# Nanobody variants against a Bacteroidota nucleotidyltransferase domain protein

The target was a polymerase beta nucleotidyltransferase domain-containing protein from Bacteroidota.

Target sequence, possibly a single domain: MELLEANIEAIINLCQKHKVAKLYAFGSALNSGFNEESDVDFLVEFERHDISDFASNYFELQFALEDLLEREVDLIEYDAIRNPYFRDEVDETKELIYG

Starting nanobody, numbered sequentially along the chain: QVQLVESGGGLVQAGGSLRLSCAASGRIYRIKEMGWYRQAPGKQRELVAAIVLKSMIFYGDFVKGRFTISRGNAKNTVYLQMNSLSVEDTAVYYCAAQVIVKDEDGNTPRPAEDYWGQGTQVTVSS

Folding the sequences together gives this model.
Amino acid sequence: MELLEANIEAIINLCQKHKVAKLYAFGSALNSGFNEESDVDFLVEFERHDISDFASNYFELQFALEDLLEREVDLIEYDAIRNPYFRDEVDETKELIYG
Amino acid sequence: QVQLVESGGGLVQAGGSLRLSCAASGRIYRIKEMGWYRQAPGKQRELVAAIVLKSMIFYGDFVKGRFTISRGNAKNTVYLQMNSLSVEDTAVYYCAAQVIVKDEDGNTPRPAEDYWGQGTQVTVSS
């Protein structure tokens, strides 16, 4: 998780700007196989009541994180997960980054 | 709008193999998950295989190494290679995806939505 730790203040600022309630990392970002070619995957919960244009807010956060971390980023909302095996993987590996 | 088109189903003898394909088309910004679910009459729909995000692959417990999901060379296409088929694999197989779609004007994607194909019948005879 060296990449996330190196950028933690910027990540926190983005979470505050984009009304994030909680942000977790999961999957390859948390393991020893992580490298310069790896994507970074986040699980996000938003303070929805504070967001007037949810879709724009979501996309702008994803783009800003991609720019910051210089790689593809996926933002995943927990309630949108339909695949039970993927949900189990997320539940078992997620680590809190903000919130 | 996104369409998922399946092909490759049919009748096969036990122990045989089939290869399913699914192609996604439409206003696709990014596919978060793409794969296969199946449903036999009177049973619950269950995951067969899926590719999630860039490289995570999940199989249902019943697969036990017999099936392999892969990406095709064609954009937004997945294949399911099914080997060592048994009568218990008889079901309708649905392509499924979670897709971030583009608005009509292309400016604002939305959080991912679920899309399903029409289904393709796989029948395994003894």
């Amino acid at each position: 998780m060296e990449l996330l730790e190196a950028n933690i203040e910027a990540i926190i600022n983005l979470c505050q700007k984009h009304k994030v309630a909680k942000l977790y990392a999961f999957g390859s970002a948390l393991n020893s196989g992580f490298n310069e070619e790896s994507d970074v995957d986040f699980l996000v919960e938003f303070e929805r009541h504070d967001i007037s244009d949810f879709a724009s807010n979501y996309f702008e956060l994803q783009f800003a994180l991609e720019d910051l971390l210089e790689r593809e980023v996926d933002l995943i909302e927990y309630d949108a997960i339909r695949n039970p095996y993927f949900r189990d993987e997320v539940d078992e590996t997620k680590e809190l980054i903000y919130g | 709008q996104v369409q998922l088109v399946e092909s490759g189903g049919g009748l096969v003898q036990a122990g045989g193999s089939l290869r399913l394909s699914c192609a996604a088309s439409g206003r696709i910004y990014r596919i978060k998950e793409m794969g296969w679910y199946r449903q036999a009459p009177g049973k619950q729909r269950e995951l067969v295989a899926a590719i999630v995000l860039k490289s995570m692959i999940f199989y249902g417990d019943f697969v036990k190494g017999r099936f392999t999901i892969s990406r095709g060379n064609a954009k937004n296409t997945v294949y399911l290679q099914m080997n060592s088929l048994s009568v218990e694999d008889t079901a309708v197989y649905y392509c499924a995806a979670q897709v971030i779609v583009k608005d009509e004007d292309g400016n604002t994607p939305r959080p991912a939505e679920d899309y399903w194909g029409q289904g393709t019948q796989v029948t395994v005879s003894s």

All structures and outcomes were predicted rather than measured, and real binding may differ.

## Candidate 1

Modelling placed valine 52 to tryptophan (CDR2), with glutamine 98 to phenylalanine and proline 111 to valine (CDR3), far below the starting design, which remained the template. Val52 had contacted target Phe86, Gln98 had hydrogen-bonded to the target's Ala80 backbone, and Pro111 had rested against target Phe54 and Tyr58. No reliable pose emerged, and no single mutation could be blamed.

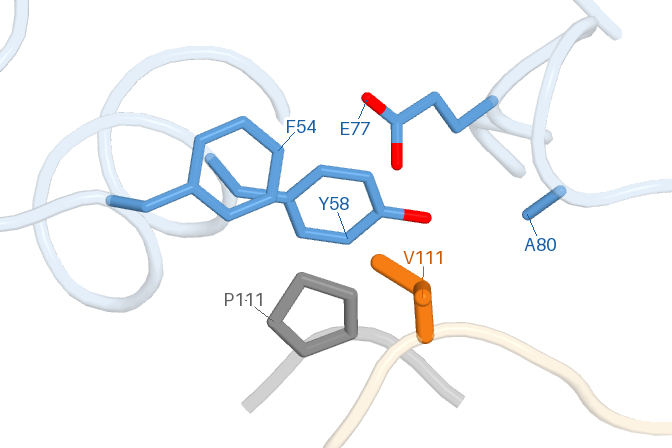
Proline 111 (gray) to valine (orange), with target Phe54 and Tyr58 (blue). The close-ups each come from a single predicted structure, whose polar contacts are dashed; the text counts only contacts that most of the models share.

## Candidate 2

Introduced into the template, phenylalanine 58 to isoleucine (CDR2) and proline 111 to serine produced a large loss in predicted binding. The binder could not be placed confidently. Its Phe58 had lain against target Tyr85, Phe86 and Glu89, a patch that isoleucine may cover poorly.

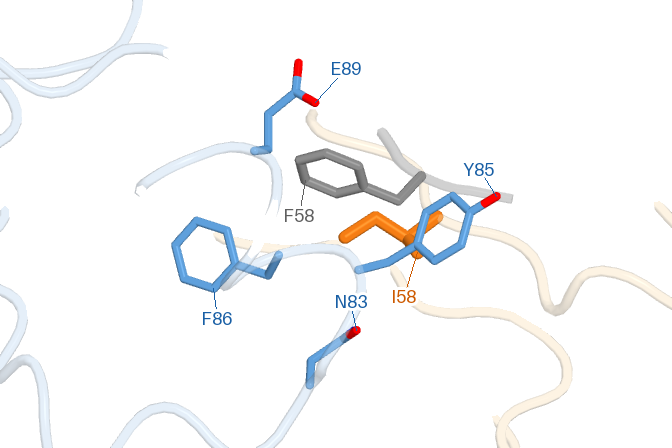
Phenylalanine 58 to isoleucine, with target Tyr85, Phe86 and Glu89.

## Candidate 3

With lysine 54 to glycine (CDR2), valine 99 to leucine and threonine 108 to proline (both CDR3) in place, predicted binding rose, and this became the template. Binder position 108 moved from target Ala55 to Phe59, plausibly because proline fits well against aromatic rings. Gly54 gave up a salt bridge to target Asp39, and neither residue at 99 made lasting contact.

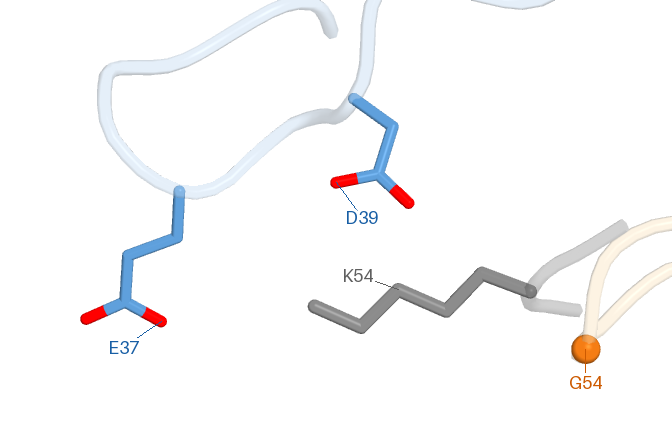
Lysine 54 to glycine, with target Glu37 and Asp39.

## Candidate 4

Computed against the template, tyrosine 29 to aspartate (CDR1) and isoleucine 100 to tryptophan (CDR3) were strongly negative for binding. Ile100 had sat against target Phe59, whereas the bulkier tryptophan met target Tyr58 and Ile76. Position 29 lost its light touch on target Phe63, and binder Arg30 lost its salt bridge to target Asp74.

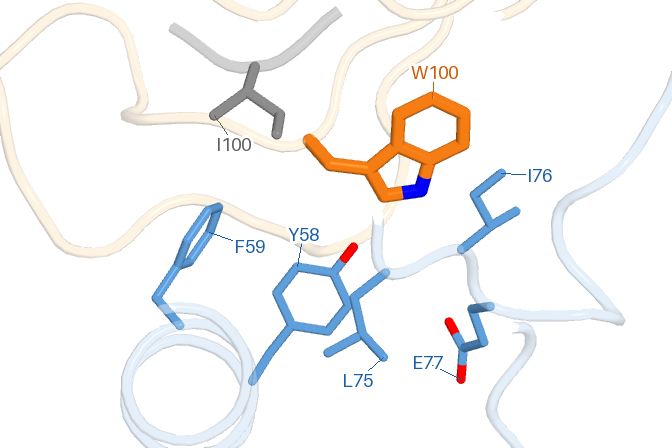
Isoleucine 100 to tryptophan, overlaid in the candidate's pose, with target Tyr58, Phe59 and Ile76.

## Candidate 5

Arginine 30 to serine and glutamate 33 to asparagine (CDR1), with glutamine 98 to glutamate, were predicted to be highly unfavorable. The original residues had supplied, respectively, a salt bridge to target Asp74 and hydrogen bonds to target Asn83 and Ala80. Disturbing these polar links together may explain why no dependable pose remained.

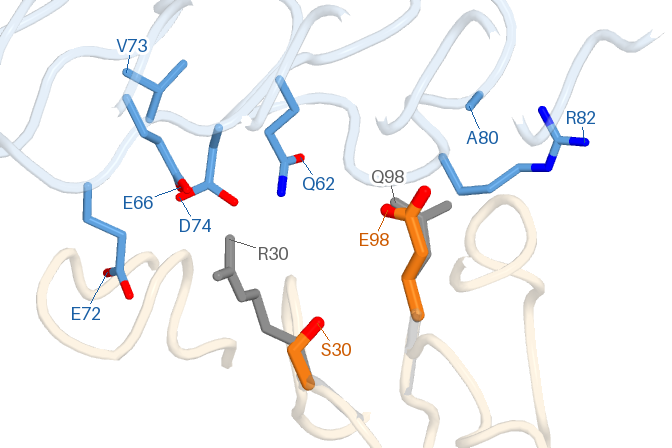
Arginine 30 to serine and glutamine 98 to glutamate, in the template's pose, with target Asp74 and Ala80.

## Candidate 6

For glutamate 33 to arginine, valine 52 to tyrosine and proline 109 to serine (CDR3), the predicted consequence for complex formation was a large loss. The pose was uncertain, but the larger residues at 33 and 52 may have crowded target Asn83 and Phe86. Pro109 had only grazed target Ala55.

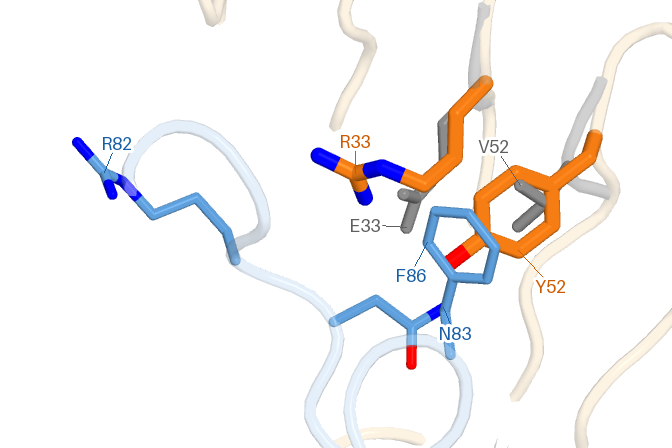
Valine 52 to tyrosine and glutamate 33 to arginine, in the template's pose, with target Asn83 and Phe86.

## Candidate 7

Modelling placed serine 55 to threonine (CDR2) and proline 109 to leucine above the template, and both were carried forward. Thr55 made no stable contact, and Leu109 only brushed target Ala55 and Phe59. The benefit may have been indirect, since neighboring Pro108 now also reached target Phe63.

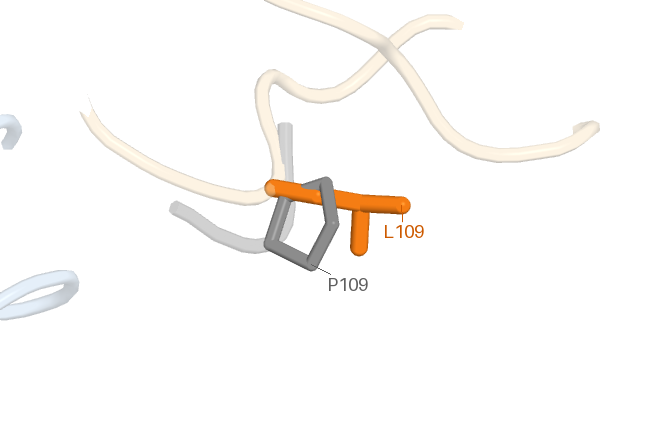
Proline 109 to leucine, with no target residue near enough to draw.

## Candidate 8

Introducing glutamate 33 to tyrosine and alanine 50 to histidine (CDR2) produced a steep loss in predicted binding. Glu33 had hydrogen-bonded to target Asn83, which Ala50 lightly touched. Two rings may not have fitted there, although no trustworthy pose was available to show this.

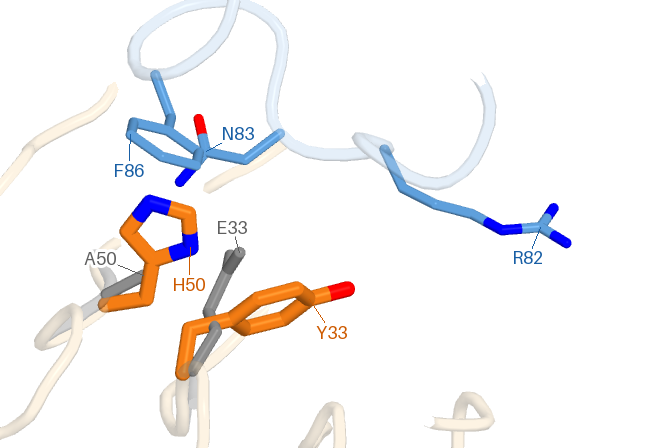
Glutamate 33 to tyrosine and alanine 50 to histidine, in the template's pose, with target Arg82, Asn83 and Phe86.

## Candidate 9

With arginine 30 to lysine, glycine 54 to lysine and arginine 110 to glutamate (CDR3) in place, predicted binding rose, giving a new template. The restored Lys54 formed salt bridges with target Asp39 and Glu72, a plausible source of the gain. Lys30 kept the bridges to target Glu72 and Asp74 but lost links to Glu66 and the Val73 backbone. Position 110 stayed peripheral.

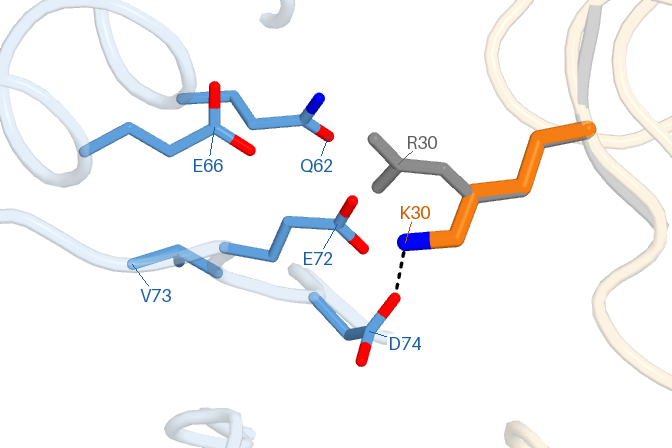
Arginine 30 to lysine, with target Glu66, Glu72 and Asp74.

## Candidate 10

Computed against the template, phenylalanine 58 to histidine and proline 108 to lysine were negative for binding. His58 stayed against target Tyr85 and Phe86 and hydrogen-bonded to Glu89. Lys108 left target Phe59 and Phe63 for a salt bridge with Asp53. The new polar links apparently did not repay the lost hydrophobic contact.

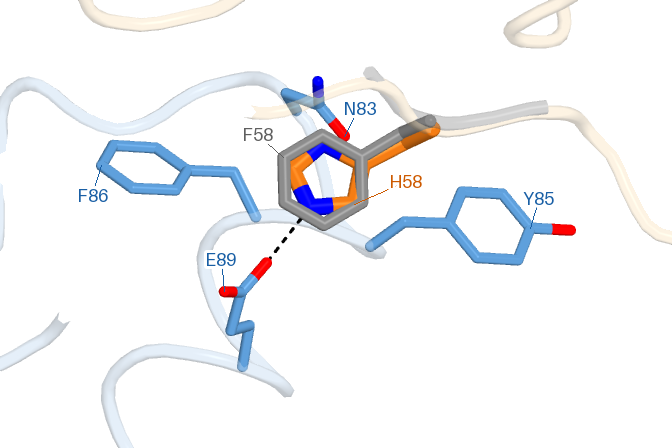
Phenylalanine 58 to histidine, with target Tyr85, Phe86 and Glu89.

## Candidate 11

Isoleucine 100 to valine, proline 108 to leucine and proline 111 to serine had essentially no predicted effect and were not kept. Val100 and Leu108 still met target Phe59, though Leu108 missed Phe63. Ser111 retained only Tyr58 of its aromatic target partners, but new hydrogen bonds, including its own to target Glu77, may have compensated.

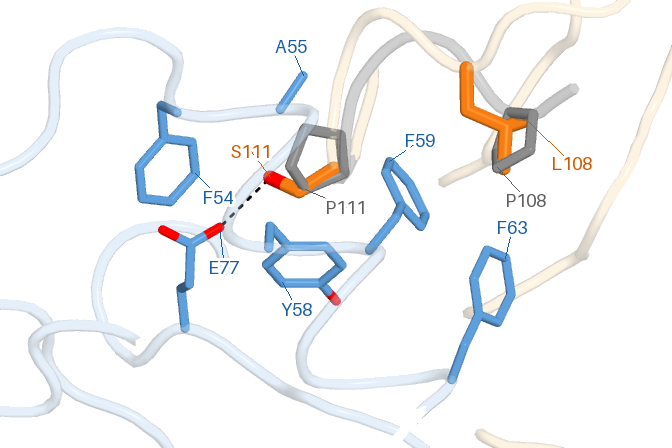
Proline 111 to serine and proline 108 to leucine, with target Tyr58, Phe59, Phe63 and Glu77.

## Candidate 12

For alanine 50 to serine, glutamine 98 to phenylalanine and proline 111 to phenylalanine, the expected consequence was much weaker binding. Phe98 touched target Ala80 but could not hydrogen-bond to its backbone, and Phe111 lost target Phe59. Ser50 gained a hydrogen bond to target Asn83, while binder framework residue Leu47 lost its contact there.

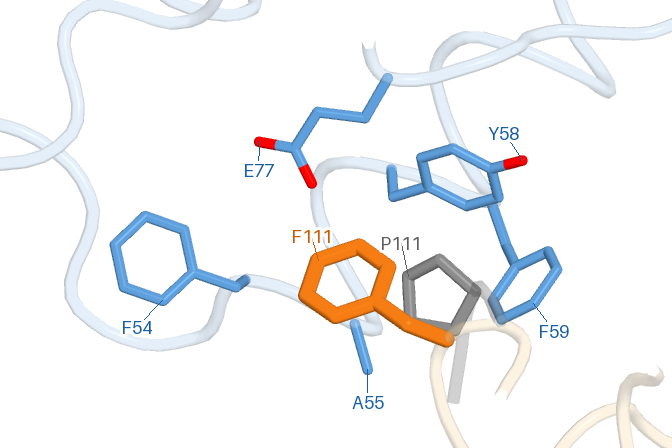
Proline 111 to phenylalanine, with target Phe54, Tyr58 and Phe59.

## Candidate 13

Modelling placed proline 108 to leucine, glutamate 110 to arginine and glutamate 113 to tyrosine, all in CDR3, below the template. Leu108 kept target Phe59 and Phe63, position 110 still only skimmed the target, and 113 made no lasting contact. The contacts did not explain the decline.

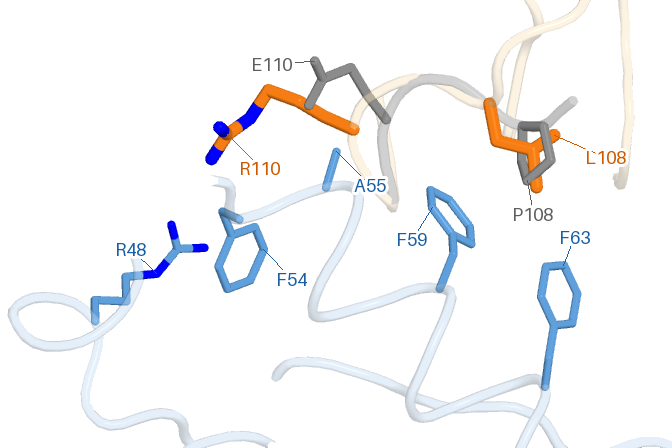
Proline 108 to leucine and glutamate 110 to arginine, with target Ala55, Phe59 and Phe63.

## Candidate 14

Introducing tyrosine 29 to arginine, phenylalanine 58 to valine and aspartate 114 to asparagine (CDR3) produced a loss in predicted binding. The smaller Val58 reached target Tyr85 but no longer Phe86 or Glu89, and neutral Asn114 gave up the salt bridge to target Arg82. Closer contact between Arg29 and target Phe63 apparently did not compensate.

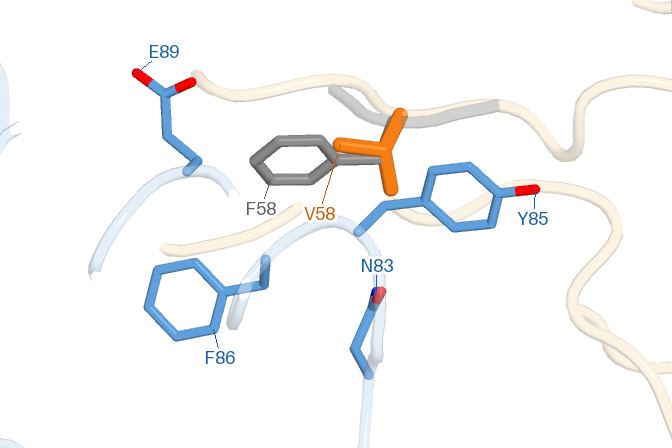
Phenylalanine 58 to valine, with target Tyr85, Phe86 and Glu89.

## Candidate 15

With lysine 30 to arginine, lysine 54 to glutamate and proline 111 to leucine in place, predicted binding fell. Charge reversal was the likeliest cause, as Glu54 replaced salt bridges with a negative charge beside target Asp39. Arg30 still paired with target carboxylates, and Leu111 kept proline's aromatic partners.

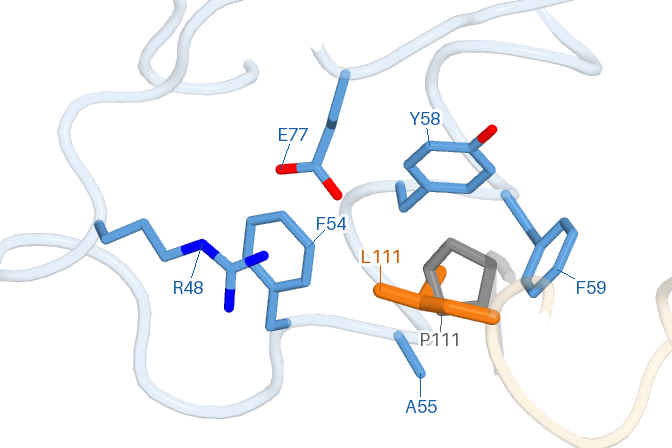
Proline 111 to leucine, with target Phe54, Tyr58 and Phe59.

## Candidate 16

Computed against the template, lysine 32 to tryptophan (CDR1) and phenylalanine 58 to tryptophan were negative for binding. Trp58 preserved phenylalanine's contacts, whereas Trp32 kept target Ile76 but lost hydrogen bonds to target Tyr58 and the Leu75 backbone. Binder Glu33 also traded its hydrogen bond to target Asn83 for a salt bridge with Arg82, suggesting a wider disturbance.

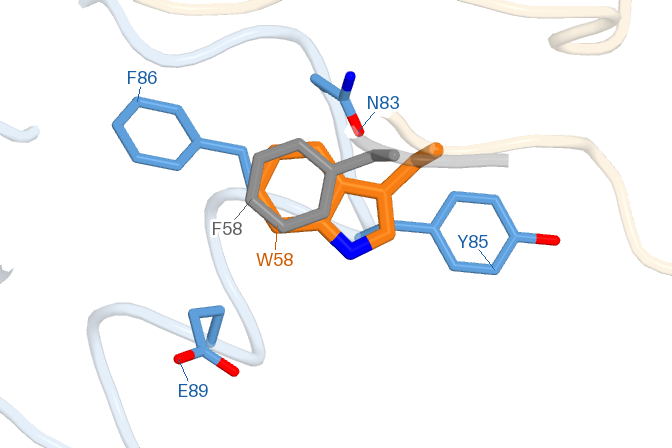
Phenylalanine 58 to tryptophan, with target Tyr85, Phe86 and Glu89.

## Candidate 17

Lysine 30 to phenylalanine, leucine 53 to phenylalanine (CDR2) and lysine 54 to arginine were predicted to be roughly neutral and were not adopted. Phe30 lost lysine's salt bridges, Phe53 lost target Phe26 and Asp41, and Arg54 paired only with target Glu72. Why these losses cost so little was unclear.

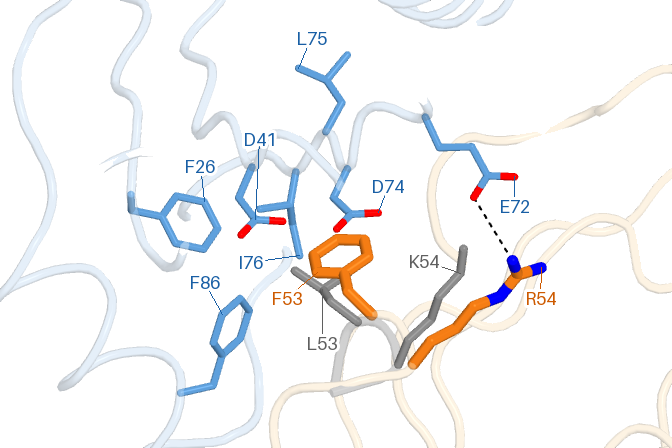
Leucine 53 to phenylalanine and lysine 54 to arginine, with target Glu72, Asp74, Ile76 and Phe86.

## Candidate 18

For valine 52 to leucine and proline 108 to valine, the predicted consequence was a large loss of binding. Leu52 still met target Phe86, but binder Glu33 and Leu47 both lost target Asn83, perhaps displaced by the longer side chain. Val108 kept target Phe59 but lost Phe63, which may also have mattered.

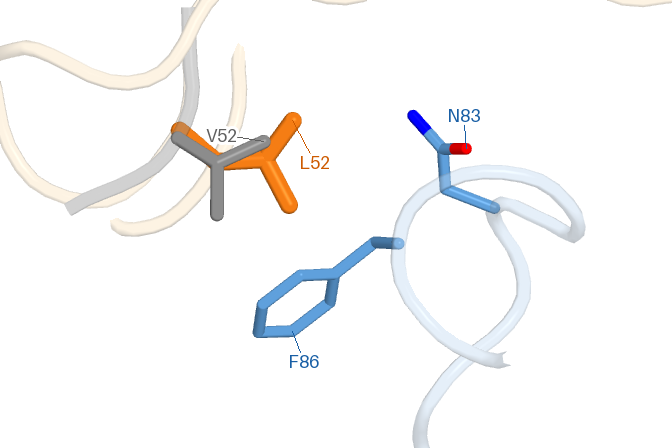
Valine 52 to leucine, with target Asn83 and Phe86.

## Candidate 19

Modelling placed glutamate 33 to histidine, lysine 54 to arginine and alanine 112 to tryptophan (CDR3) far below the template. Trp112 spread across target Ile76, Glu77 and Ala80, where alanine had only grazed Ala80. However, His33 lost the hydrogen bond to target Asn83 and Arg54 held no salt bridge, losses that may have outweighed the added surface.

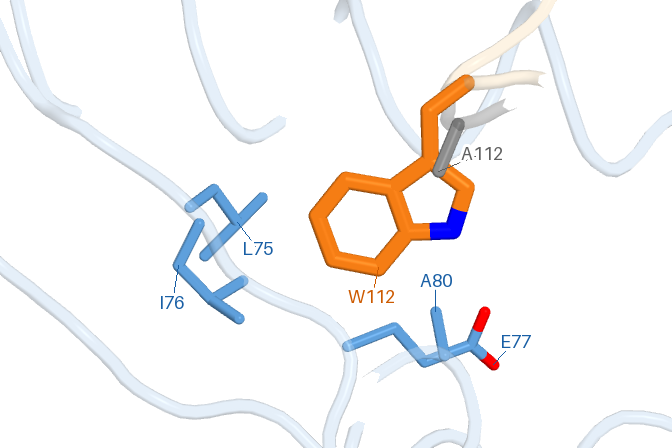
Alanine 112 to tryptophan, with target Ile76, Glu77 and Ala80.

## What the predictions favored

Candidate 9, which also carried mutations from candidates 3 and 7, was the best design and ranked far above the start. Its net differences were Lys30, Thr55, Leu99, Pro108, Leu109 and Glu110.

Final sequence: QVQLVESGGGLVQAGGSLRLSCAASGRIYKIKEMGWYRQAPGKQRELVAAIVLKTMIFYGDFVKGRFTISRGNAKNTVYLQMNSLSVEDTAVYYCAAQLIVKDEDGNPLEPAEDYWGQGTQVTVSS

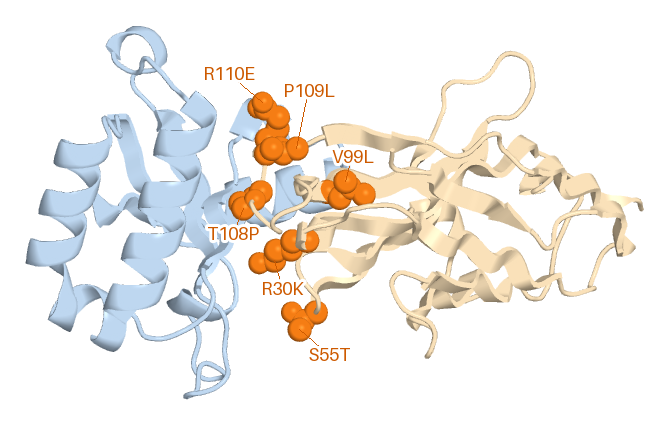
The final complex, with the target pale blue, the binder pale orange and side chains differing from the start as orange spheres.

Because mutations came in groups, preferences at single positions were inferred. The predictions favored compact nonpolar CDR3 residues (Ile100, Pro108 and Pro111) against the target's aromatic face of Phe54, Tyr58, Phe59 and Phe63, although serine at 111 was tolerated in one combination. In CDR2, they favored a small Val52 and an aromatic Phe58 at the target's Tyr85 and Phe86 patch, supported by Leu53 and Met56.

Among polar contacts, they favored lysine at binder 54 facing target Asp39 and Glu72, while the positive charge at 30 appeared more dispensable. They also favored keeping the hydrogen bonds from binder Lys32, Glu33 and Gln98 to target Leu75, Asn83 and Ala80, respectively, and the salt bridge from binder Asp114 to target Arg82.

The clearest thing to avoid was disturbing the binder around target Asn83 and Phe86: every candidate that changed Glu33, Ala50 or Val52 ranked far lower, as did every one that replaced Gln98. Replacing binder Phe58, or introducing glutamate at 54, lysine at 108 or tryptophan at 32 or 100, also accompanied weaker predicted binding.